# Reading the interface: a minibinder against a DUF488 protein

The target is a DUF488 domain-containing protein from Bdellovibrionota, possibly just one domain of it: MLRQGSVSDLITDRVNREKGYVVITMRRYPRFVRRELRDEYLSTMSPDSKLHESWLSAKRRHHDHNGAFSRVHYENRFTVSPEGWADLERLCRLAKRKTVYLVCQCRVGDRCHREMLLMLAREIFNTPAEEPKNDYPDFKKRIPGFRRSISRQLPRSA

The starting design is an 87-residue minibinder: SQVMVDFVFNFQDFFEGVEEDQLVPKEKFIALLKEVRKRSGSDELYRKMKKAADKHAAKNGGYLTYDDIIQTHFEVMDIQKAWFASQ

The two are predicted to dock like this:
Amino acid sequence: MLRQGSVSDLITDRVNREKGYVVITMRRYPRFVRRELRDEYLSTMSPDSKLHESWLSAKRRHHDHNGAFSRVHYENRFTVSPEGWADLERLCRLAKRKTVYLVCQCRVGDRCHREMLLMLAREIFNTPAEEPKNDYPDFKKRIPGFRRSISRQLPRSA
Amino acid sequence: SQVMVDFVFNFQDFFEGVEEDQLVPKEKFIALLKEVRKRSGSDELYRKMKKAADKHAAKNGGYLTYDDIIQTHFEVMDIQKAWFASQ
Repeated sequence: MLRQGSVSDLITDRVNREKGYVVITMRRYPRFVRRELRDEYLSTMSPDSKLHESWLSAKRRHHDHNGAFSRVHYENRFTVSPEGWADLERLCRLAKRKTVYLVCQCRVGDRCHREMLLMLAREIFNTPAEEPKNDYPDFKKRIPGFRRSISRQLPRSA
Repeated sequence: SQVMVDFVFNFQDFFEGVEEDQLVPKEKFIALLKEVRKRSGSDELYRKMKKAADKHAAKNGGYLTYDDIIQTHFEVMDIQKAWFASQ
């Protein structure tokens, strides 16, 4: 099953590292996370630099994590590279037989790309995944388009 | 502990603006810790962080390097986890 966590959950042992497979999904490796705390680091499922920098700038200016997410139209701009789709599909196959934690900097409960990856896992790869804490209505509208695009690119019959 | 989770989160959020080659005056670092304390509600973690930072800064003429800040965080978290494990 895919689950979510924050870097702060990981550092404070709130993530079950003994039974779970821990994947850090961030553009850059987090500064305070010892490498022994995770099984993988992947930047391929993270927002591109332009979106990430836009969101950070808005967050700093307005002191509002979720408001910044809306202001930069994050749901309409977030996408997954071909390499990111391959990594997500692989993690979804693993999640059918063990717990996989997707970990990023954002708190569980804040809007983030981690929750949109959970939606893609559920809707495109039919993978057991933790339900997002937030609604992503604009991103949800894009999922049929992702499904069509991926079926043209992925190997035959899954 | 949720207080520990909140402290770690807010500390990392404030530290995000510090570059690897930046020397941080101890007073600036303590000001950041006071903001972390306000948001997390942990006087105990604040005092432990300040104590460790004071020791590191004393070695560098009142300044903290990037590595000093990382080591301060690891030292306090290791102490805190060991204490909880012993309960």

The site combines helical target residues, including Ser8, Ile11 and Thr12, with loops bearing Arg31, Phe32, Arg34, Gln105 and Arg107. The binder meets it mainly through helices 1 and 4. All structures and changes in binding here are predicted, not measured. Each mutant is made from the running best and compared with it.

## V8Q

Would V8Q strengthen the binder's grip on the target?

Result: No, the predicted grip is far weaker.

Binder Val8, in helix 1, nestles against target Ser8, Ile11 and Thr12. With glutamine, no reliable bound structure emerges. A longer, polar side chain probably fits this snug spot poorly, so valine stays.

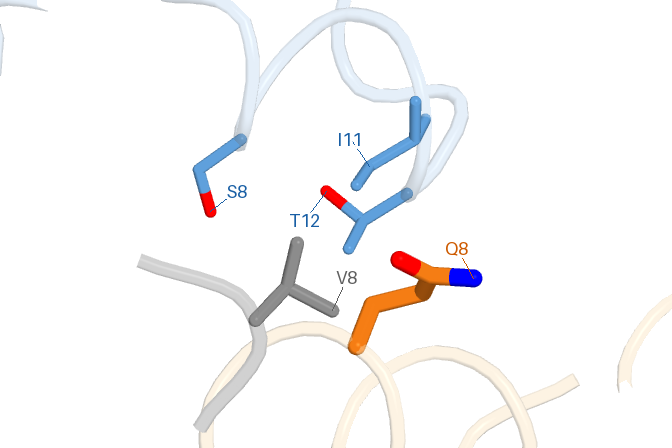
V8Q beside target Ser8, Ile11 and Thr12, with the old side chain gray, the new one orange and target residues blue. Throughout, dashed lines are the polar contacts of just the one model drawn; the text goes by what most predictions agree on, which may be fewer bonds.

## F9V

Can you tell whether F9V damages the interface?

Result: Yes, predicted binding suffers badly.

Binder Phe9, also in helix 1, rests against target Arg107, and aromatic rings pair well with arginine's flat, charged end. Valine may be too small to substitute. The mutant cannot be placed on the target with confidence and is dropped.

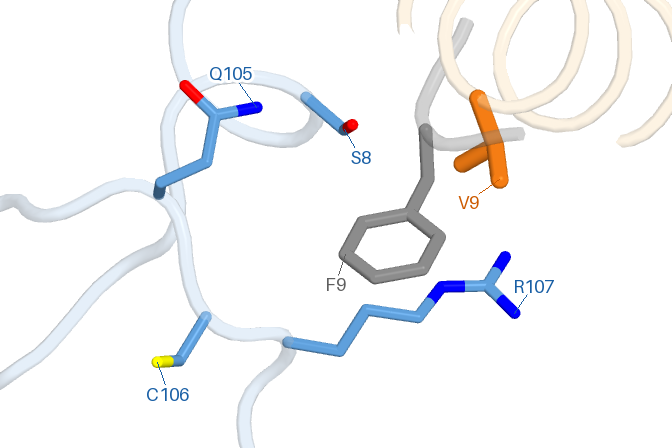
F9V with target Ser8, Gln105, Cys106 and Arg107.

## M77I

Suppose M77I is introduced. What happens to binding?

Result: It is predicted to improve.

In binder helix 4, Met77 only grazes target Ile11, and so does isoleucine. Elsewhere, binder Glu16 gains contact with target Leu56. A stiffer hydrophobic side chain might help seat the helix, but the local contacts do not explain the gain. M77I joins the running best.

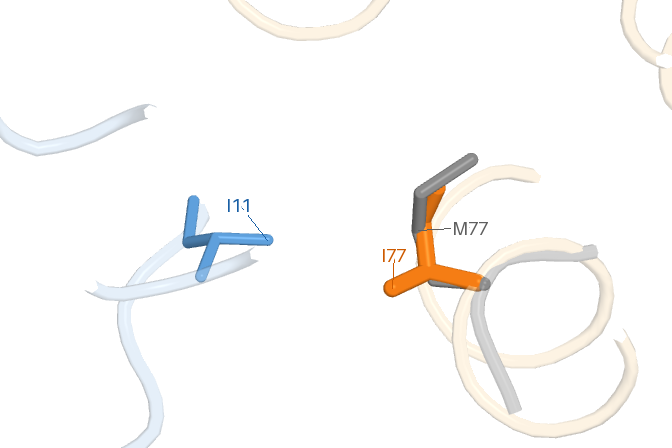
M77I beside target Ile11.

## F9Y

A quick question: does F9Y make the binder bind better?

Result: No, predicted binding stays about the same.

Tyrosine lies against target Arg107 just as binder Phe9 does. The ring seems to be what matters, with the hydroxyl adding no evident benefit. Phe9 stays.

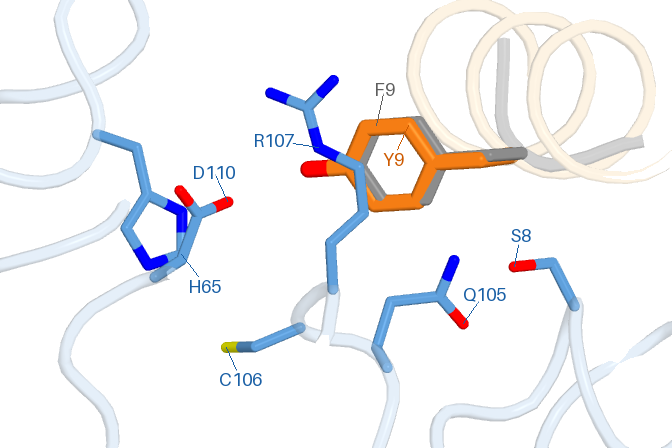
F9Y among target Ser8, Gln105, Cys106 and Arg107.

## I70K

Does I70K make the association less stable?

Result: No, computed stability is about the same.

Binder Ile70, in helix 4, touches target Arg31 and Phe32. Lysine keeps only Phe32, which its long hydrocarbon stem may suit. Binder Gln12 trades contact with Phe32 for a hydrogen bond to the Arg31 backbone, while binder Tyr66 gains Phe32 and Glu16 loses target Leu56. These shifts may cancel out, and Ile70 remains.

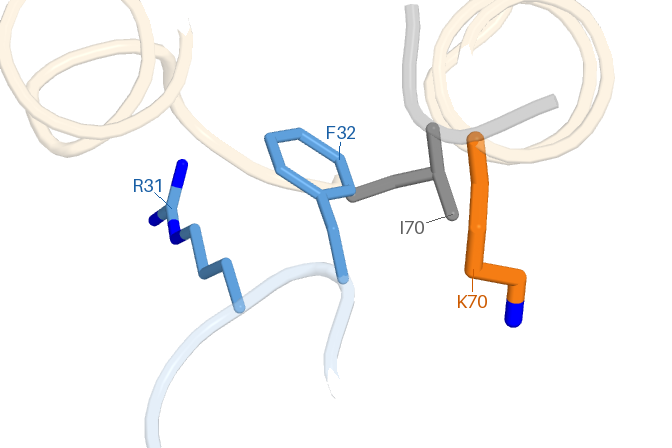
I70K with target Arg31 and Phe32.

## F9T

What is the verdict on F9T?

Result: Detrimental to predicted binding.

Threonine still touches target Arg107 and adds a hydrogen bond to Ser8. However, binder Asp6 and Asp13 lose their salt bridges to target Arg107 and Lys59. Small, branched side chains apparently cannot replace the ring at position 9, even with a new hydrogen bond. The change is dropped.

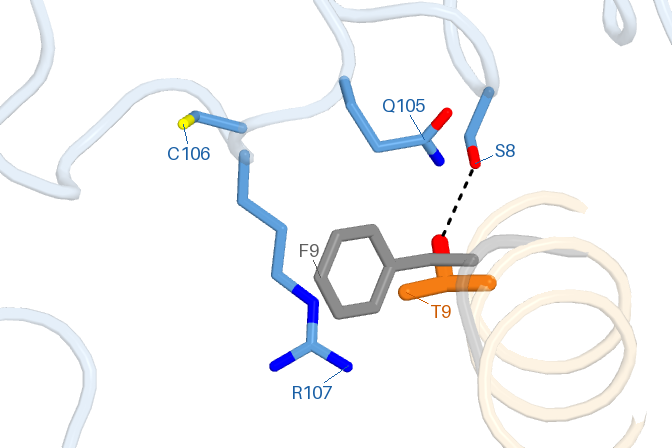
F9T near target Ser8, Gln105, Cys106 and Arg107.

## D6N/E16D/F74I/I77P

Would D6N/E16D/F74I/I77P tighten the binder's hold?

Result: No, the modelled hold is much weaker.

In the running best, binder Asp6 and Glu16 form salt bridges with target Arg107 and Arg60, Phe74 lies against target Phe32 and Arg34, and Ile77 brushes Ile11. The changes remove a charge, shorten an acid, discard a ring and put proline inside helix 4. No dependable complex is predicted, no single change can be blamed, and none is kept.

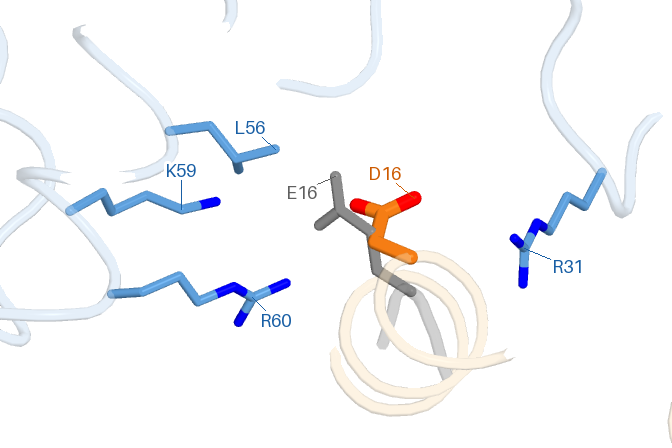
E16D, with the mutant laid onto the earlier design's pose, near target Leu56, Lys59 and Arg60.

## F11M

Can you say whether F11M harms the interface?

Result: No, binding likely holds.

Binder Phe11, in helix 1, leans on target Phe32, and methionine does too. Neighboring Gln12 rearranges, swapping its hydrogen bond with target Gln105 for one with the Arg31 backbone. Hydrophobic bulk appears sufficient at position 11, but with no gain, Phe11 stays.

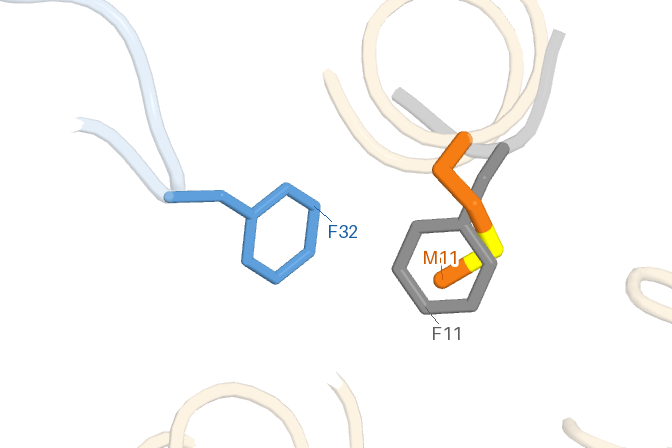
F11M beside target Phe32.

## I70M

Suppose the binder carries I70M. How does binding respond?

Result: Probably with little change at all.

Like lysine, methionine keeps target Phe32 and lets go of Arg31, while binder Gln12 again hydrogen-bonds to the Arg31 backbone. Position 70 seems to tolerate long, flexible side chains. The running best keeps isoleucine.

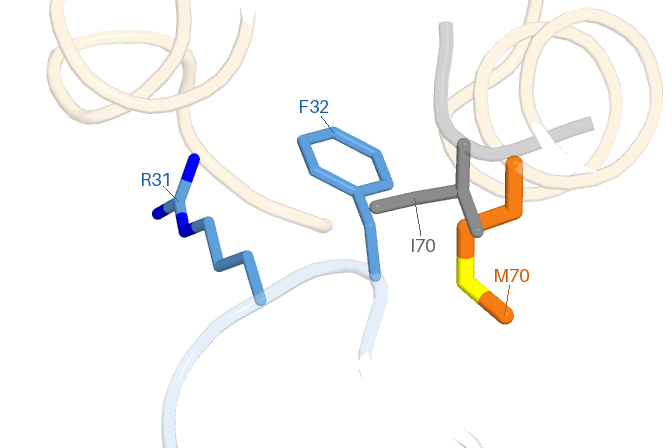
I70M with target Arg31 and Phe32.

## F15M

Does F15M make the binder bind better?

Result: Yes, predicted binding goes up greatly.

Binder Phe15, in helix 1, touches target Arg31 and Phe32 and makes a backbone hydrogen bond with Arg31. Methionine has no lasting contact with the target. Binder Gln12 also loses its hydrogen bond to target Gln105, and binder Asp13 its salt bridge to Lys59.

The gains lie earlier in the helix: binder Val5 forms a backbone hydrogen bond with target Ser8, and Phe9 reaches target Ser6 and Ser8. Removing the bulky ring may let helix 1 settle more favorably, though the contacts alone do not explain so large a gain. F15M is carried forward.

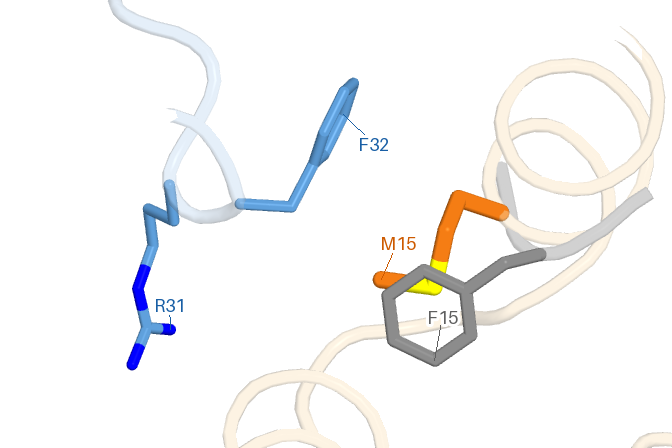
F15M near target Arg31 and Phe32.

## L33F/K59P/H73F/F74W

Does L33F/K59P/H73F/F74W destabilize the association?

Result: No, the association is predicted to become more stable.

Binder positions 33, in helix 2, and 59, in a loop, make no persistent target contact before or after. In helix 4, replacing His73 with phenylalanine keeps target Phe32 and adds Ile11. Trp74 retains target Arg34, reaches Ile11 and Leu37, and exchanges Phe74's packing against Phe32 for a hydrogen bond to its backbone. Binder Asp78 loses its salt bridge to Arg34.

Fuller coverage of this hydrophobic patch is a plausible cause, but no change is tested alone. All four enter the running best.

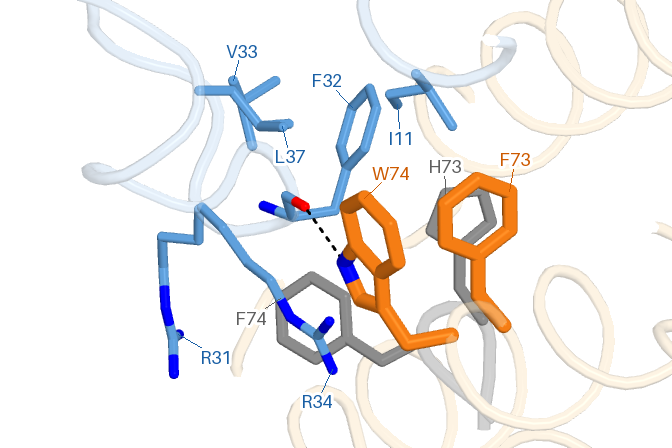
F74W and H73F among target Ile11, Phe32, Arg34 and Leu37.

## E16F/E20K/D67S/F73Y

And the verdict on E16F/E20K/D67S/F73Y?

Result: Strongly detrimental, by prediction.

Binder Glu20, in a loop, and Asp67, in helix 4, both form salt bridges with target Arg31. Serine loses that link, and lysine brings a like charge close to the arginine. Binder Phe16 lies against target Leu56 and Arg60 but gives up Glu16's salt bridge to Lys59, while Tyr73 loses target Ile11. Disrupted charge pairing at Arg31 is a likely contributor, though it is not isolated. The set is dropped.

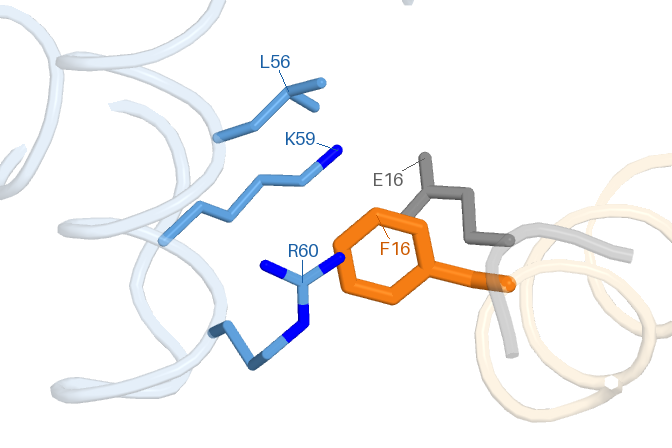
E16F with target Leu56, Lys59 and Arg60.

## F9Y/F11I/E16Q/F73E

Would F9Y/F11I/E16Q/F73E strengthen the grip?

Result: No, it is expected to weaken the grip severely.

Binder Tyr9 adds a hydrogen bond to target Ser6 but loses Cys106, and binder Ile11 keeps target Phe32. Gln16 only skims target Lys59, and Glu73 loses target Ile11. Binder Asp13 replaces Asp6 as the partner of target Arg107. Since F9Y alone was neutral in an earlier design, the new charge beside hydrophobic Phe32 is a likelier suspect, though the blame is uncertain. None is kept.

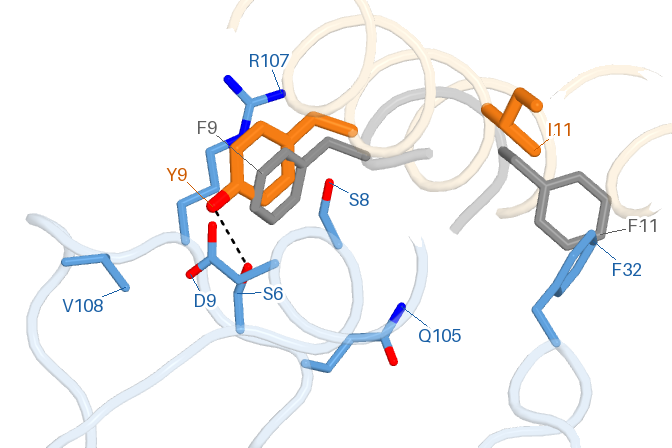
F9Y and F11I with target Ser6, Ser8, Phe32, Gln105 and Arg107.

## E16T

Can you tell whether E16T damages the interface?

Result: No, binding is expected to hold.

Binder Glu16, in helix 1, has a salt bridge to target Lys59 and a backbone hydrogen bond with Arg60. Threonine keeps neither, so these links seem dispensable, perhaps because water competes for them. Their loss alone probably does not explain the previous two mutants. Glu16 stays.

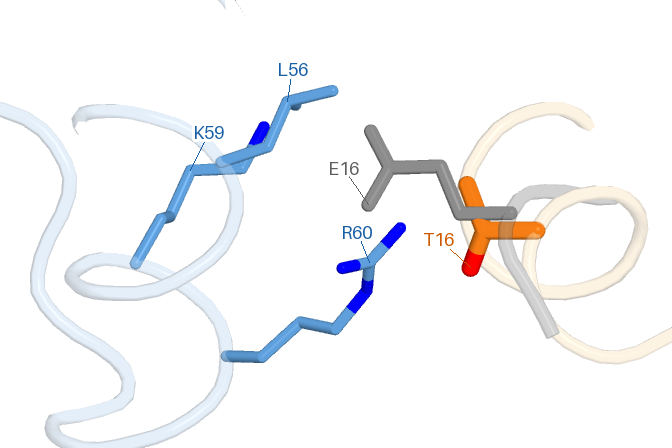
E16T near target Leu56, Lys59 and Arg60.

## F11Y/E16N/I70P/I77V

Suppose F11Y/E16N/I70P/I77V is introduced. What happens to binding?

Result: It would probably weaken a great deal.

Binder Tyr11 and Val77 preserve contact with target Phe32 and Ile11, respectively. Asn16 disengages, Pro70 keeps Phe32 but loses target Arg31, and binder Glu20 loses its salt bridge to Arg31. Lysine and methionine at position 70 shed Arg31 without penalty, so proline's distortion of helix 4 is a more plausible cause, though untested alone. The set is dropped.

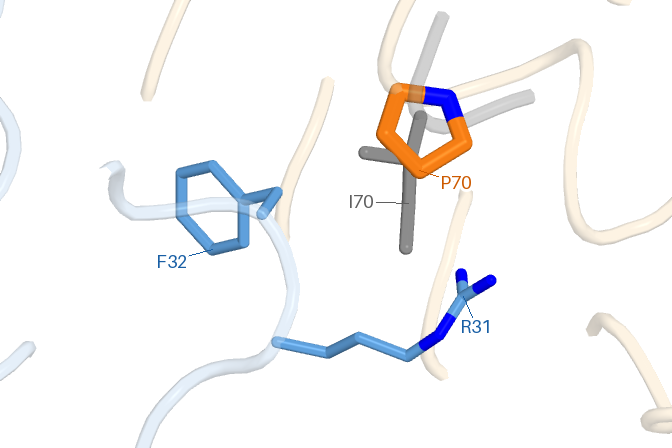
I70P beside target Arg31 and Phe32.

## The final design

The best design overall carries F15M/L33F/K59P/H73F/F74W/M77I: SQVMVDFVFNFQDFMEGVEEDQLVPKEKFIALFKEVRKRSGSDELYRKMKKAADKHAAPNGGYLTYDDIIQTFWEVIDIQKAWFASQ

It is predicted to bind far better than the start, with a confidently modelled interface.

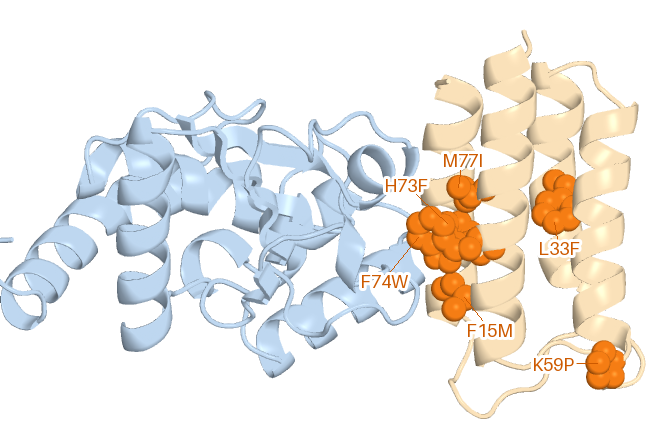
The whole final complex, with the target pale blue, the binder pale orange and side chains that differ from the start as orange spheres.

## What this target wants

On binder helix 1, the predictions favor a compact hydrophobic residue at position 8, against target Ser8 and Ile11, and an aromatic ring at 9, against target Arg107. Position 11 accepts phenylalanine or methionine beside target Phe32. At 15, methionine is strongly preferred to phenylalanine despite making fewer contacts, while 16 can do without its salt bridge.

On helix 4, they favor isoleucine at 77 and, as part of a combined change, Phe73 and Trp74 across the patch formed by target Ile11, Phe32 and Leu37. Position 70 is more permissive. Acids at binder positions 6, 20 and 67 complement target Arg107 and Arg31, though their separate worth is untested.

The predictions argue against glutamine at binder position 8 and small side chains at 9. Less certainly, because these come only in combined changes, they also disfavor a positive charge near target Arg31, a polar or charged residue at binder position 73, and proline within helix 4.